Designing a minibinder against an Orientia tsutsugamushi conjugal transfer protein

Let us begin with a leucine. It sits on a strand of our target, a conjugal transfer protein from Orientia tsutsugamushi, and side chains from two helices of an 85-residue minibinder gather around it. All the structures and binding changes we will discuss come from computation, with nothing measured at the bench.

Here is the target sequence: MILQVKEDCLLCKAFMPIVQGFANKYAFQLLAVSKNNELLNKLNPKHVVPVLYLVASDGKKIYAVARSIISEDKIIDNILAIDRYYHKLETR

And here is the starting binder: DLSFLSSEERRIIGSELMSFLVNVQNGKGKKSSDELLSELRKIASKNPELGRIFESLVKKKKKKKLSKDDVFEIALSALLLMFNN

A model of the two together, with the target as the first chain:
């Protein structure tokens, strides 16, 4: 997973321990990105942080799982919703 | 254009790039920027066209000597290009 942040971002600082705890618990790799990146800016044109991205294990797509701080339970719900949506398209 | 990568190649190389990026972020300066760049080149060499894109990203820095931050950015850009939506 990728967590997009900025310096001097209070919501980012509050969300980081939630995301790190989630990643540790469920064995996700977590990458924090604070620097400007042209490609990441295309995924977040409003430049509003924090944003948590899921890099799909099938290698096809990157998804925004959270925009602003959410709970671990909501992170799970959003990942399952993304997986269910794309599982429907592929299996049927 | 990333059509040259199969879904299996994207999965394998994407995982290796992600692991590389996490290790650079957590590595705390144990490896030099030249050593990190060499490791990244090994990953990119798994596909010749990815290797060409990687070298293009290196040239865009317009530096003879890349910092660790430069190497991190190149690896991140390569990863994101593989997952172009």
């Amino acid at each position: 997973m990728i967590l997009q942040v900025k310096e001097d971002c209070l919501l980012c600082k509050a969300f980081m321990p939630i995301v790190q705890g989630f990643a540790n618990k469920y064995a996700f790799q977590l990458l924090a990105v604070s620097k400007n990146n042209e490609l990441l800016n295309k995924l977040n044109p409003k430049h509003v942080v924090p944003v948590l991205y899921l890099v799909a294990s099938d290698g096809k797509k990157i998804y925004a799982v959270a925009r602003s701080i959410i709970s671990e339970d909501k992170i799970i719900d959003n990942i399952l919703a993304i997986d269910r949506y794309y599982h429907k398209l592929e299996t049927r | 254009d990333l059509s040259f990568l199969s879904s299996e190649e994207r999965r394998i190389i994407g995982s290796e790039l992600m692991s590389f990026l996490v290790n650079v972020q957590n590595g705390k300066g144990k490896k030099s920027s030249d050593e990190l760049l060499s490791e990244l080149r090994k990953i990119a060499s798994k596909n010749p066209e990815l290797g060409r894109i990687f070298e293009s990203l290196v040239k865009k820095k317009k530096k003879k000597k890349l910092s660790k931050d430069d190497v991190f950015e190149i690896a991140l850009s390569a990863l994101l290009l593989m997952f172009n939506n």

That leucine is the target's Leu31. Around it are the binder's Leu21, Val22 and Gln25, from helix 1, and Phe72, from helix 4. Farther along helix 4, Leu80 and Leu81 meet the target's Leu39, and Phe83 lies against the target's Val55, Gly59 and Ile62. Each trial mutates the current lead, meaning the best design so far, and is compared with it.

Trial 1, R10S+L79Y+N84M, is computed to be favorable. The binder's Leu79 only grazes the target's Ile2, whereas the larger tyrosine rests against both Ile2 and Val55. Just past helix 4, Asn84 has no regular partner, but methionine reaches the target's Leu39 and Leu43. Shortening Arg10 mostly gives up contact with the target's Gly59. Elsewhere, the binder's Met18 picks up the target's Ile2, and Phe83 gains a backbone hydrogen bond to the target's Ile62. Burying more nonpolar surface is a plausible explanation, although no single mutation can take the credit. We carry all three forward.

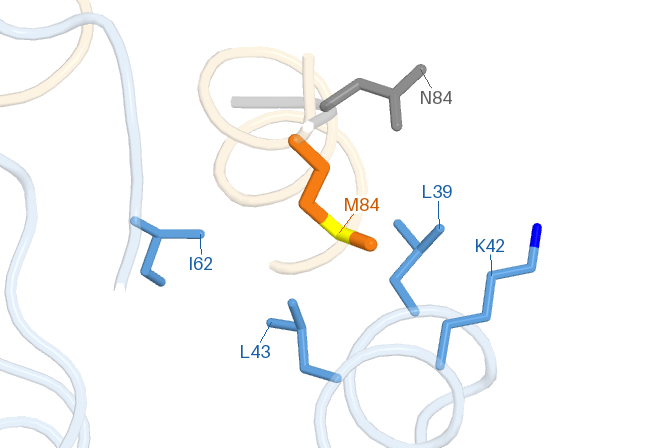
Here is N84M, with the old side chain in gray, the new one in orange, and the target's Leu39, Lys42, Leu43 and Ile62 in blue. Only one of the repeated predictions is pictured each time, with dashes for its possible hydrogen bonds; the discussion ignores those that don't recur across predictions.

In trial 2, Q25L is computed to be neutral. The binder's glutamine touches the target's Leu31 and hydrogen bonds to the backbone of its Ala32. Leucine keeps the first contact and cannot make the second. Perhaps that bond is worth little, or the greasier side chain compensates. We keep Gln25.

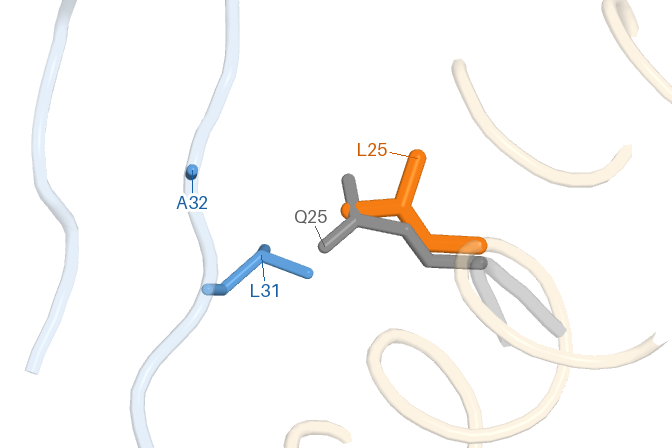
Q25L is shown beside the target's Leu31 and Ala32.

Trial 3 brings M18F+S19N, a pair computed to be unfavorable. Locally, helix 1 looks much the same: Phe18 meets the target's Ile2, Gln29 and Leu31 as methionine does, and Asn19 inherits serine's hydrogen bond to that Gln29. On helix 4, however, Tyr79 loses the target's Ile2, and Phe83 loses its backbone bond to the target's Ile62. The bulkier residues may shift how the binder sits. The current lead stands.

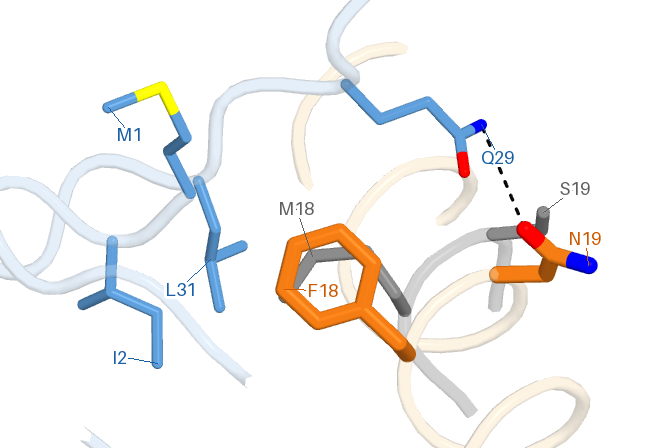
M18F+S19N appears with the target's Met1, Ile2, Gln29 and Leu31.

For trial 4, L81W+F83Q, the computed effect is unfavorable. Despite its size, tryptophan hardly reaches the target's Leu39, where the binder's Leu81 rests. Gln83 keeps the target's Val55 and Gly59 but lets go of its Lys60, Lys61 and Ile62, backbone bond included. A polar amide probably fills this site less well than a ring, but either mutation could contribute, and we keep neither.

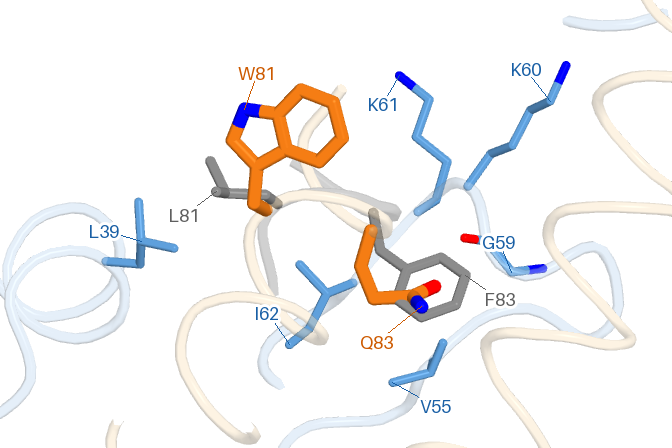
L81W+F83Q is shown among the target's Leu39, Val55 and Gly59 through Ile62.

Trial 5 is D1S, and it is computed to be favorable. This removes a negative charge at the binder's amino terminus, where neither aspartate nor serine has a lasting contact with the target. The contacts do not explain the gain. Ser1 joins the current lead.

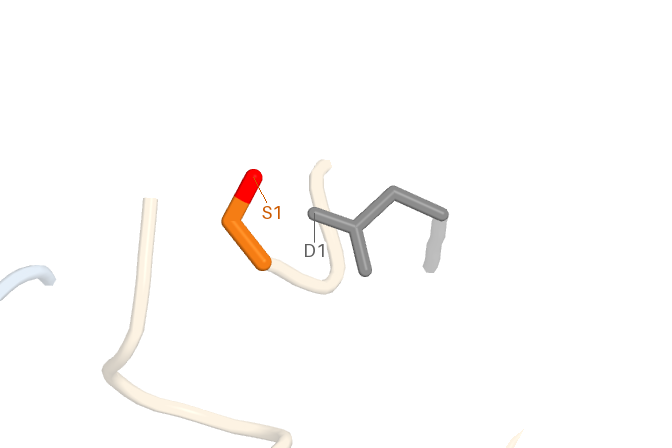
D1S is shown with the old binder laid onto the new pose and no target residue near enough to draw.

L80R+F83R, in trial 6, is computed to be strongly unfavorable. In the current lead, Leu80 lies against the target's Leu39 and Leu40, while Phe83 covers the target's Val55 and Ile62. With the arginines, the binder cannot be placed reliably, so we have no new contacts to read. Burying charges against these nonpolar patches is likely to be costly, and we discard the pair.

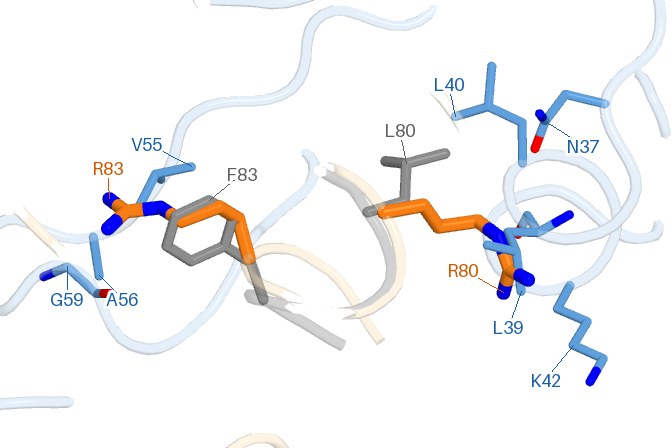
L80R+F83R is laid onto the earlier design's pose, near target residues including Leu39, Leu40, Val55 and Gly59.

Trial 7, S10R+P48K, is computed to make little difference. The restored arginine on helix 1 only brushes the target's Gly59 and Lys60, just as serine does. Position 48, on helix 3, stays out of the interface with either residue. This suggests that R10S contributes little to the gain in trial 1. The current lead is unchanged.

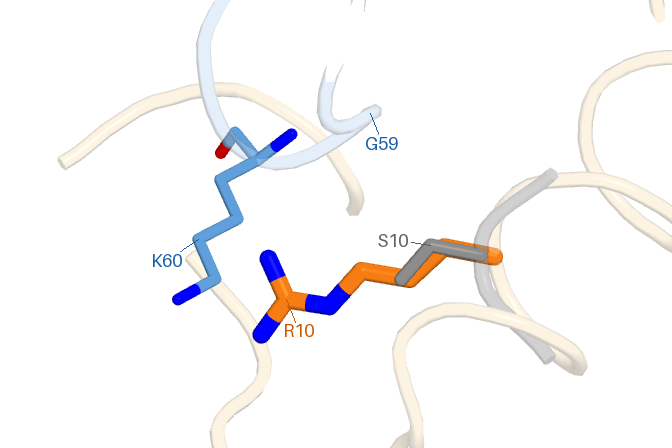
S10R appears next to the target's Gly59 and Lys60.

Trial 8 combines F72V+Y79A+L80K, and the computed result is strongly unfavorable. These helix 4 positions normally cover a broad nonpolar surface: Phe72 meets the target's Leu31, Tyr79 its Ile2 and Val55, and Leu80 its Leu39 and Leu40. The variant yields no trustworthy arrangement of the complex. Shrinking two side chains and charging a third presumably removes too much of the matching face, though we cannot divide the blame. None is kept.

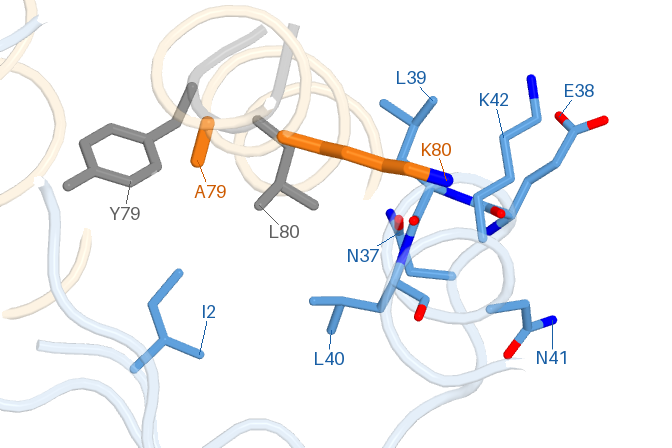
Y79A and L80K are laid onto the earlier design's pose, with the target's Ile2 and Asn37 through Lys42.

In trial 9, Y79F+L81K is computed to be strongly unfavorable. Yet Phe79 retains tyrosine's contacts with the target's Ile2 and Val55, and Lys81 still touches the target's Leu39. The losses are elsewhere: the binder's Met18, Val22 and Phe83 part from the target's Ile2, Leu31 and Lys61, respectively. A charge beside Leu39 may unsettle the fit, or the tyrosine hydroxyl may matter. The local contacts do not tell us which, and we keep the current lead.

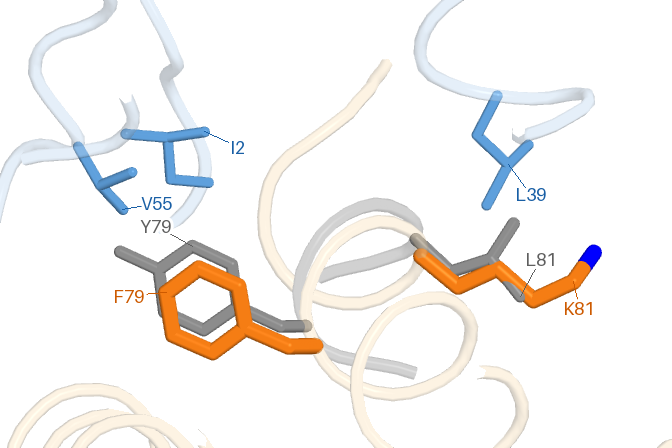
Y79F+L81K is shown with the target's Ile2, Leu39 and Val55.

With V24M, trial 10 is computed to be neutral. Although this helix 1 position is next to Gln25 in sequence, neighbors in a helix point in different directions, and neither valine nor methionine engages the target consistently. Val24 stays.

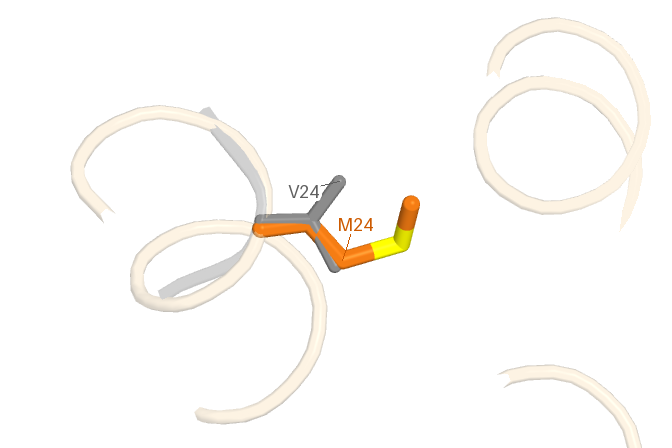
V24M is shown with no target residue close enough to draw.

Trial 11 is M18F alone, which is computed to be strongly unfavorable. The ring has the same target partners as methionine: Ile2, Gln29 and Leu31. But the binder's Ser19 loses its hydrogen bond to the target's Gln29, Phe83 its backbone bond to the target's Ile62, and Met84 its contact with the target's Lys42. New contacts with the target's Lys60 and Ala32 do not make up the difference. We can infer that flexible methionine fits where a rigid ring displaces its neighbors. Met18 remains.

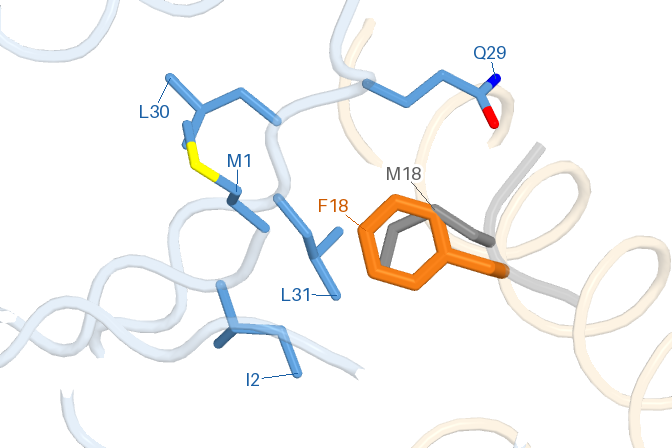
M18F appears beside the target's Met1, Ile2, Gln29, Leu30 and Leu31.

For L5P+D69A+F72D, trial 12, the computed outcome is strongly unfavorable. Each mutation removes something. Pro5 loses the backbone hydrogen bond that Leu5, in the binder's opening loop, makes to the target's Lys60. Ala69 cannot form aspartate's salt bridge with the target's Lys35. And Asp72, small and charged, abandons the ring's contact with the target's Leu31. Any of these losses could matter, and we set the variant aside.

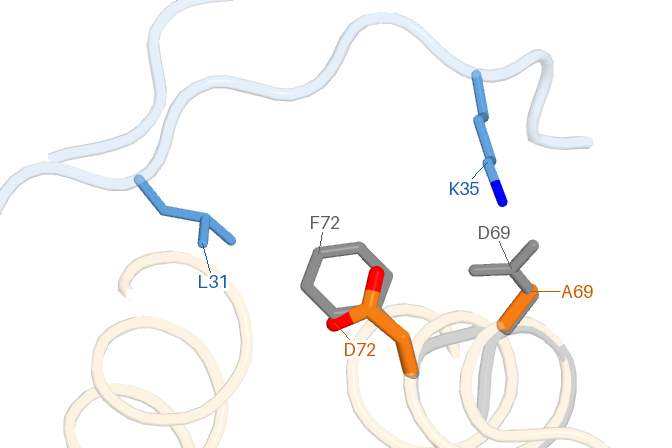
D69A and F72D are shown with the target's Leu31 and Lys35.

Trial 13, L80T, is computed to be unfavorable. Threonine keeps the target's Leu39, loses its Leu40, and hydrogen bonds to its Asn37. Meanwhile, the binder's Ser77 loses its own bond to that asparagine, and Tyr79 comes away from the target's Ile2 and Val55. The short, polar side chain seems to trade one hydrogen bond for another while sacrificing nonpolar contact. We retain Leu80.

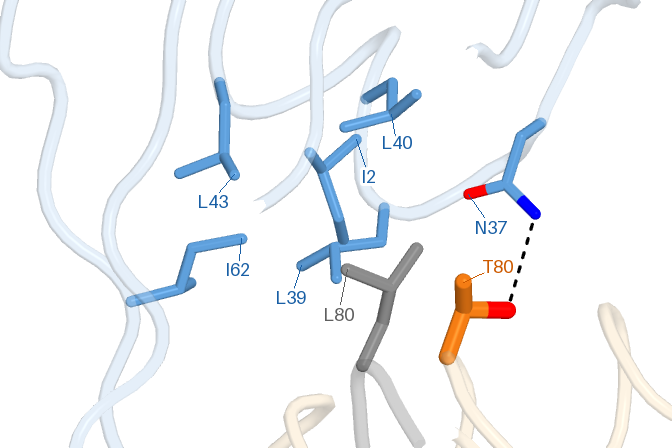
L80T is shown among target residues including Asn37, Leu39 and Leu40.

F83D, in trial 14, is computed to be strongly unfavorable. Phenylalanine nestles against the target's Val55 and the stretch from Gly59 to Ile62. Aspartate only skims them, and the backbone bond disappears. The binder's Met84 also loses the target's Lys42 and Leu43, and Met18 loses the target's Ile2. You might expect the target's Lys60 and Lys61 to welcome an acid, but this site appears to prefer nonpolar bulk, consistent with the glutamine and arginine variants. Phe83 stays.

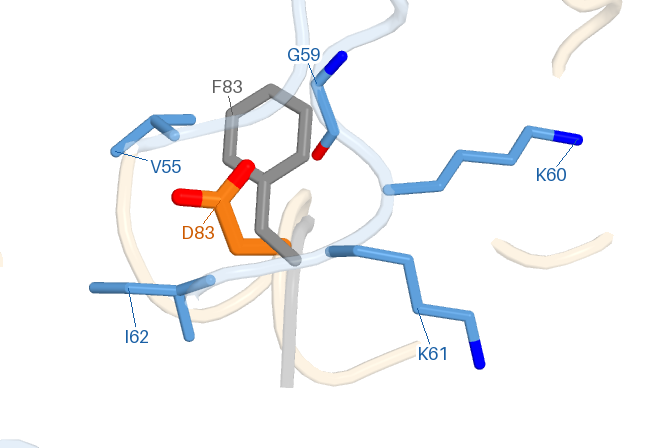
F83D appears with the target's Val55, Gly59, Lys60, Lys61 and Ile62.

Trial 15 pairs M18F+Q25E and is computed to be unfavorable. Phe18 adds the target's Met1 to methionine's contacts, but the binder's Ser19 again loses its bond to the target's Gln29. Glu25 stays against the target's Leu31 without bonding to its Ala32, perhaps because a carboxylate has no hydrogen to donate. Every variant with Phe18 fares worse, though the contacts do not explain why the pairs suffer less than M18F alone. We adopt neither mutation.

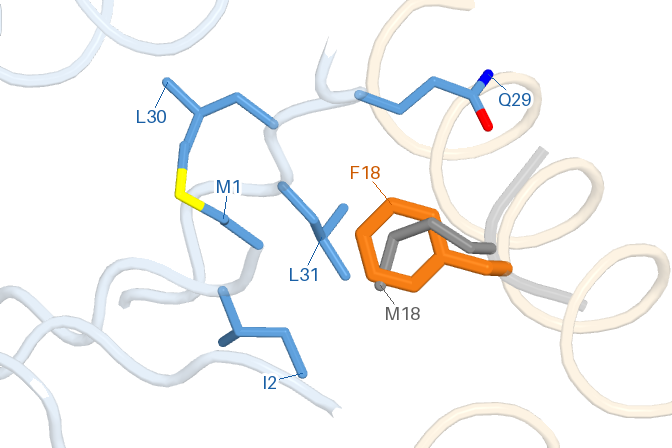
M18F is shown against the target's Met1, Ile2 and Gln29 through Leu31.

In trial 16, S7A+E73D is computed to be favorable. On helix 1, alanine only grazes the target's Asp58 and Lys60, as serine does. On helix 4, Glu73 makes glancing contact with the target's Asn37, whereas the shorter aspartate hydrogen bonds to it. The binder's Met84 gives up the target's Lys42. The new bond is a plausible source of the gain, but the mutations are not tested separately. Both enter the current lead.

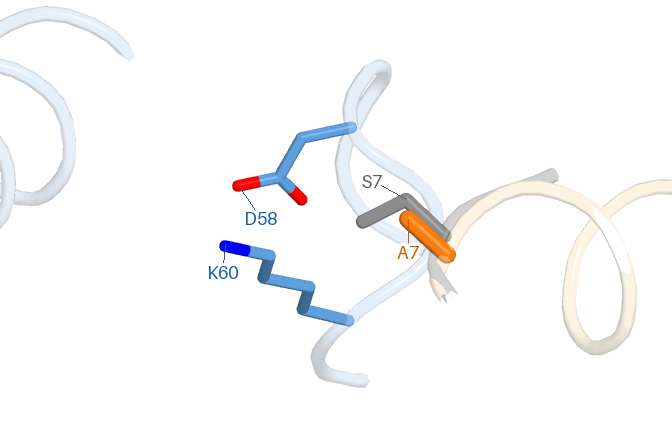
S7A appears near the target's Asp58 and Lys60.

That gives us the best design of the run, D1S+S7A+R10S+E73D+L79Y+N84M. It is computed to be far more favorable than the start, and its interface is predicted with confidence.

Here is its sequence: SLSFLSAEESRIIGSELMSFLVNVQNGKGKKSSDELLSELRKIASKNPELGRIFESLVKKKKKKKLSKDDVFDIALSAYLLMFMN

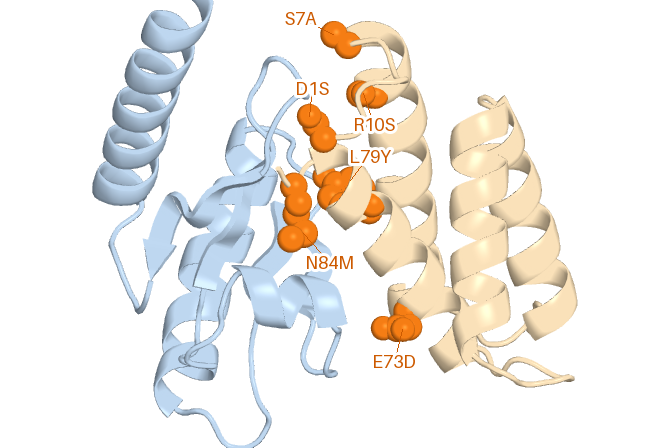
The whole final complex has the target in pale blue, the binder in pale orange, and the side chains that differ from the start as orange spheres.

So what does this target want? The predictions favor a broad nonpolar face built from binder helices 1 and 4. Single mutations give the clearest evidence: flexible Met18 by the target's Ile2 and Leu31, Leu80 against its Leu39 and Leu40, and aromatic Phe83 against its Val55 and Ile62. Combined mutations give less direct support for the binder's Phe72, Tyr79, Leu81 and Met84, all sizable side chains that extend this face.

Around it, the favored design offers polar partners: Ser19 for the target's Gln29, Asp69 for its Lys35, and Asp73 and Ser77 for its Asn37. Binder positions 10, 24 and 48 tolerate the substitutions tried, and position 25 accepts leucine. For predicted binding, the things to avoid are phenylalanine at 18, polar replacements at 80 or 83, and combinations that put charge on the nonpolar face of helix 4.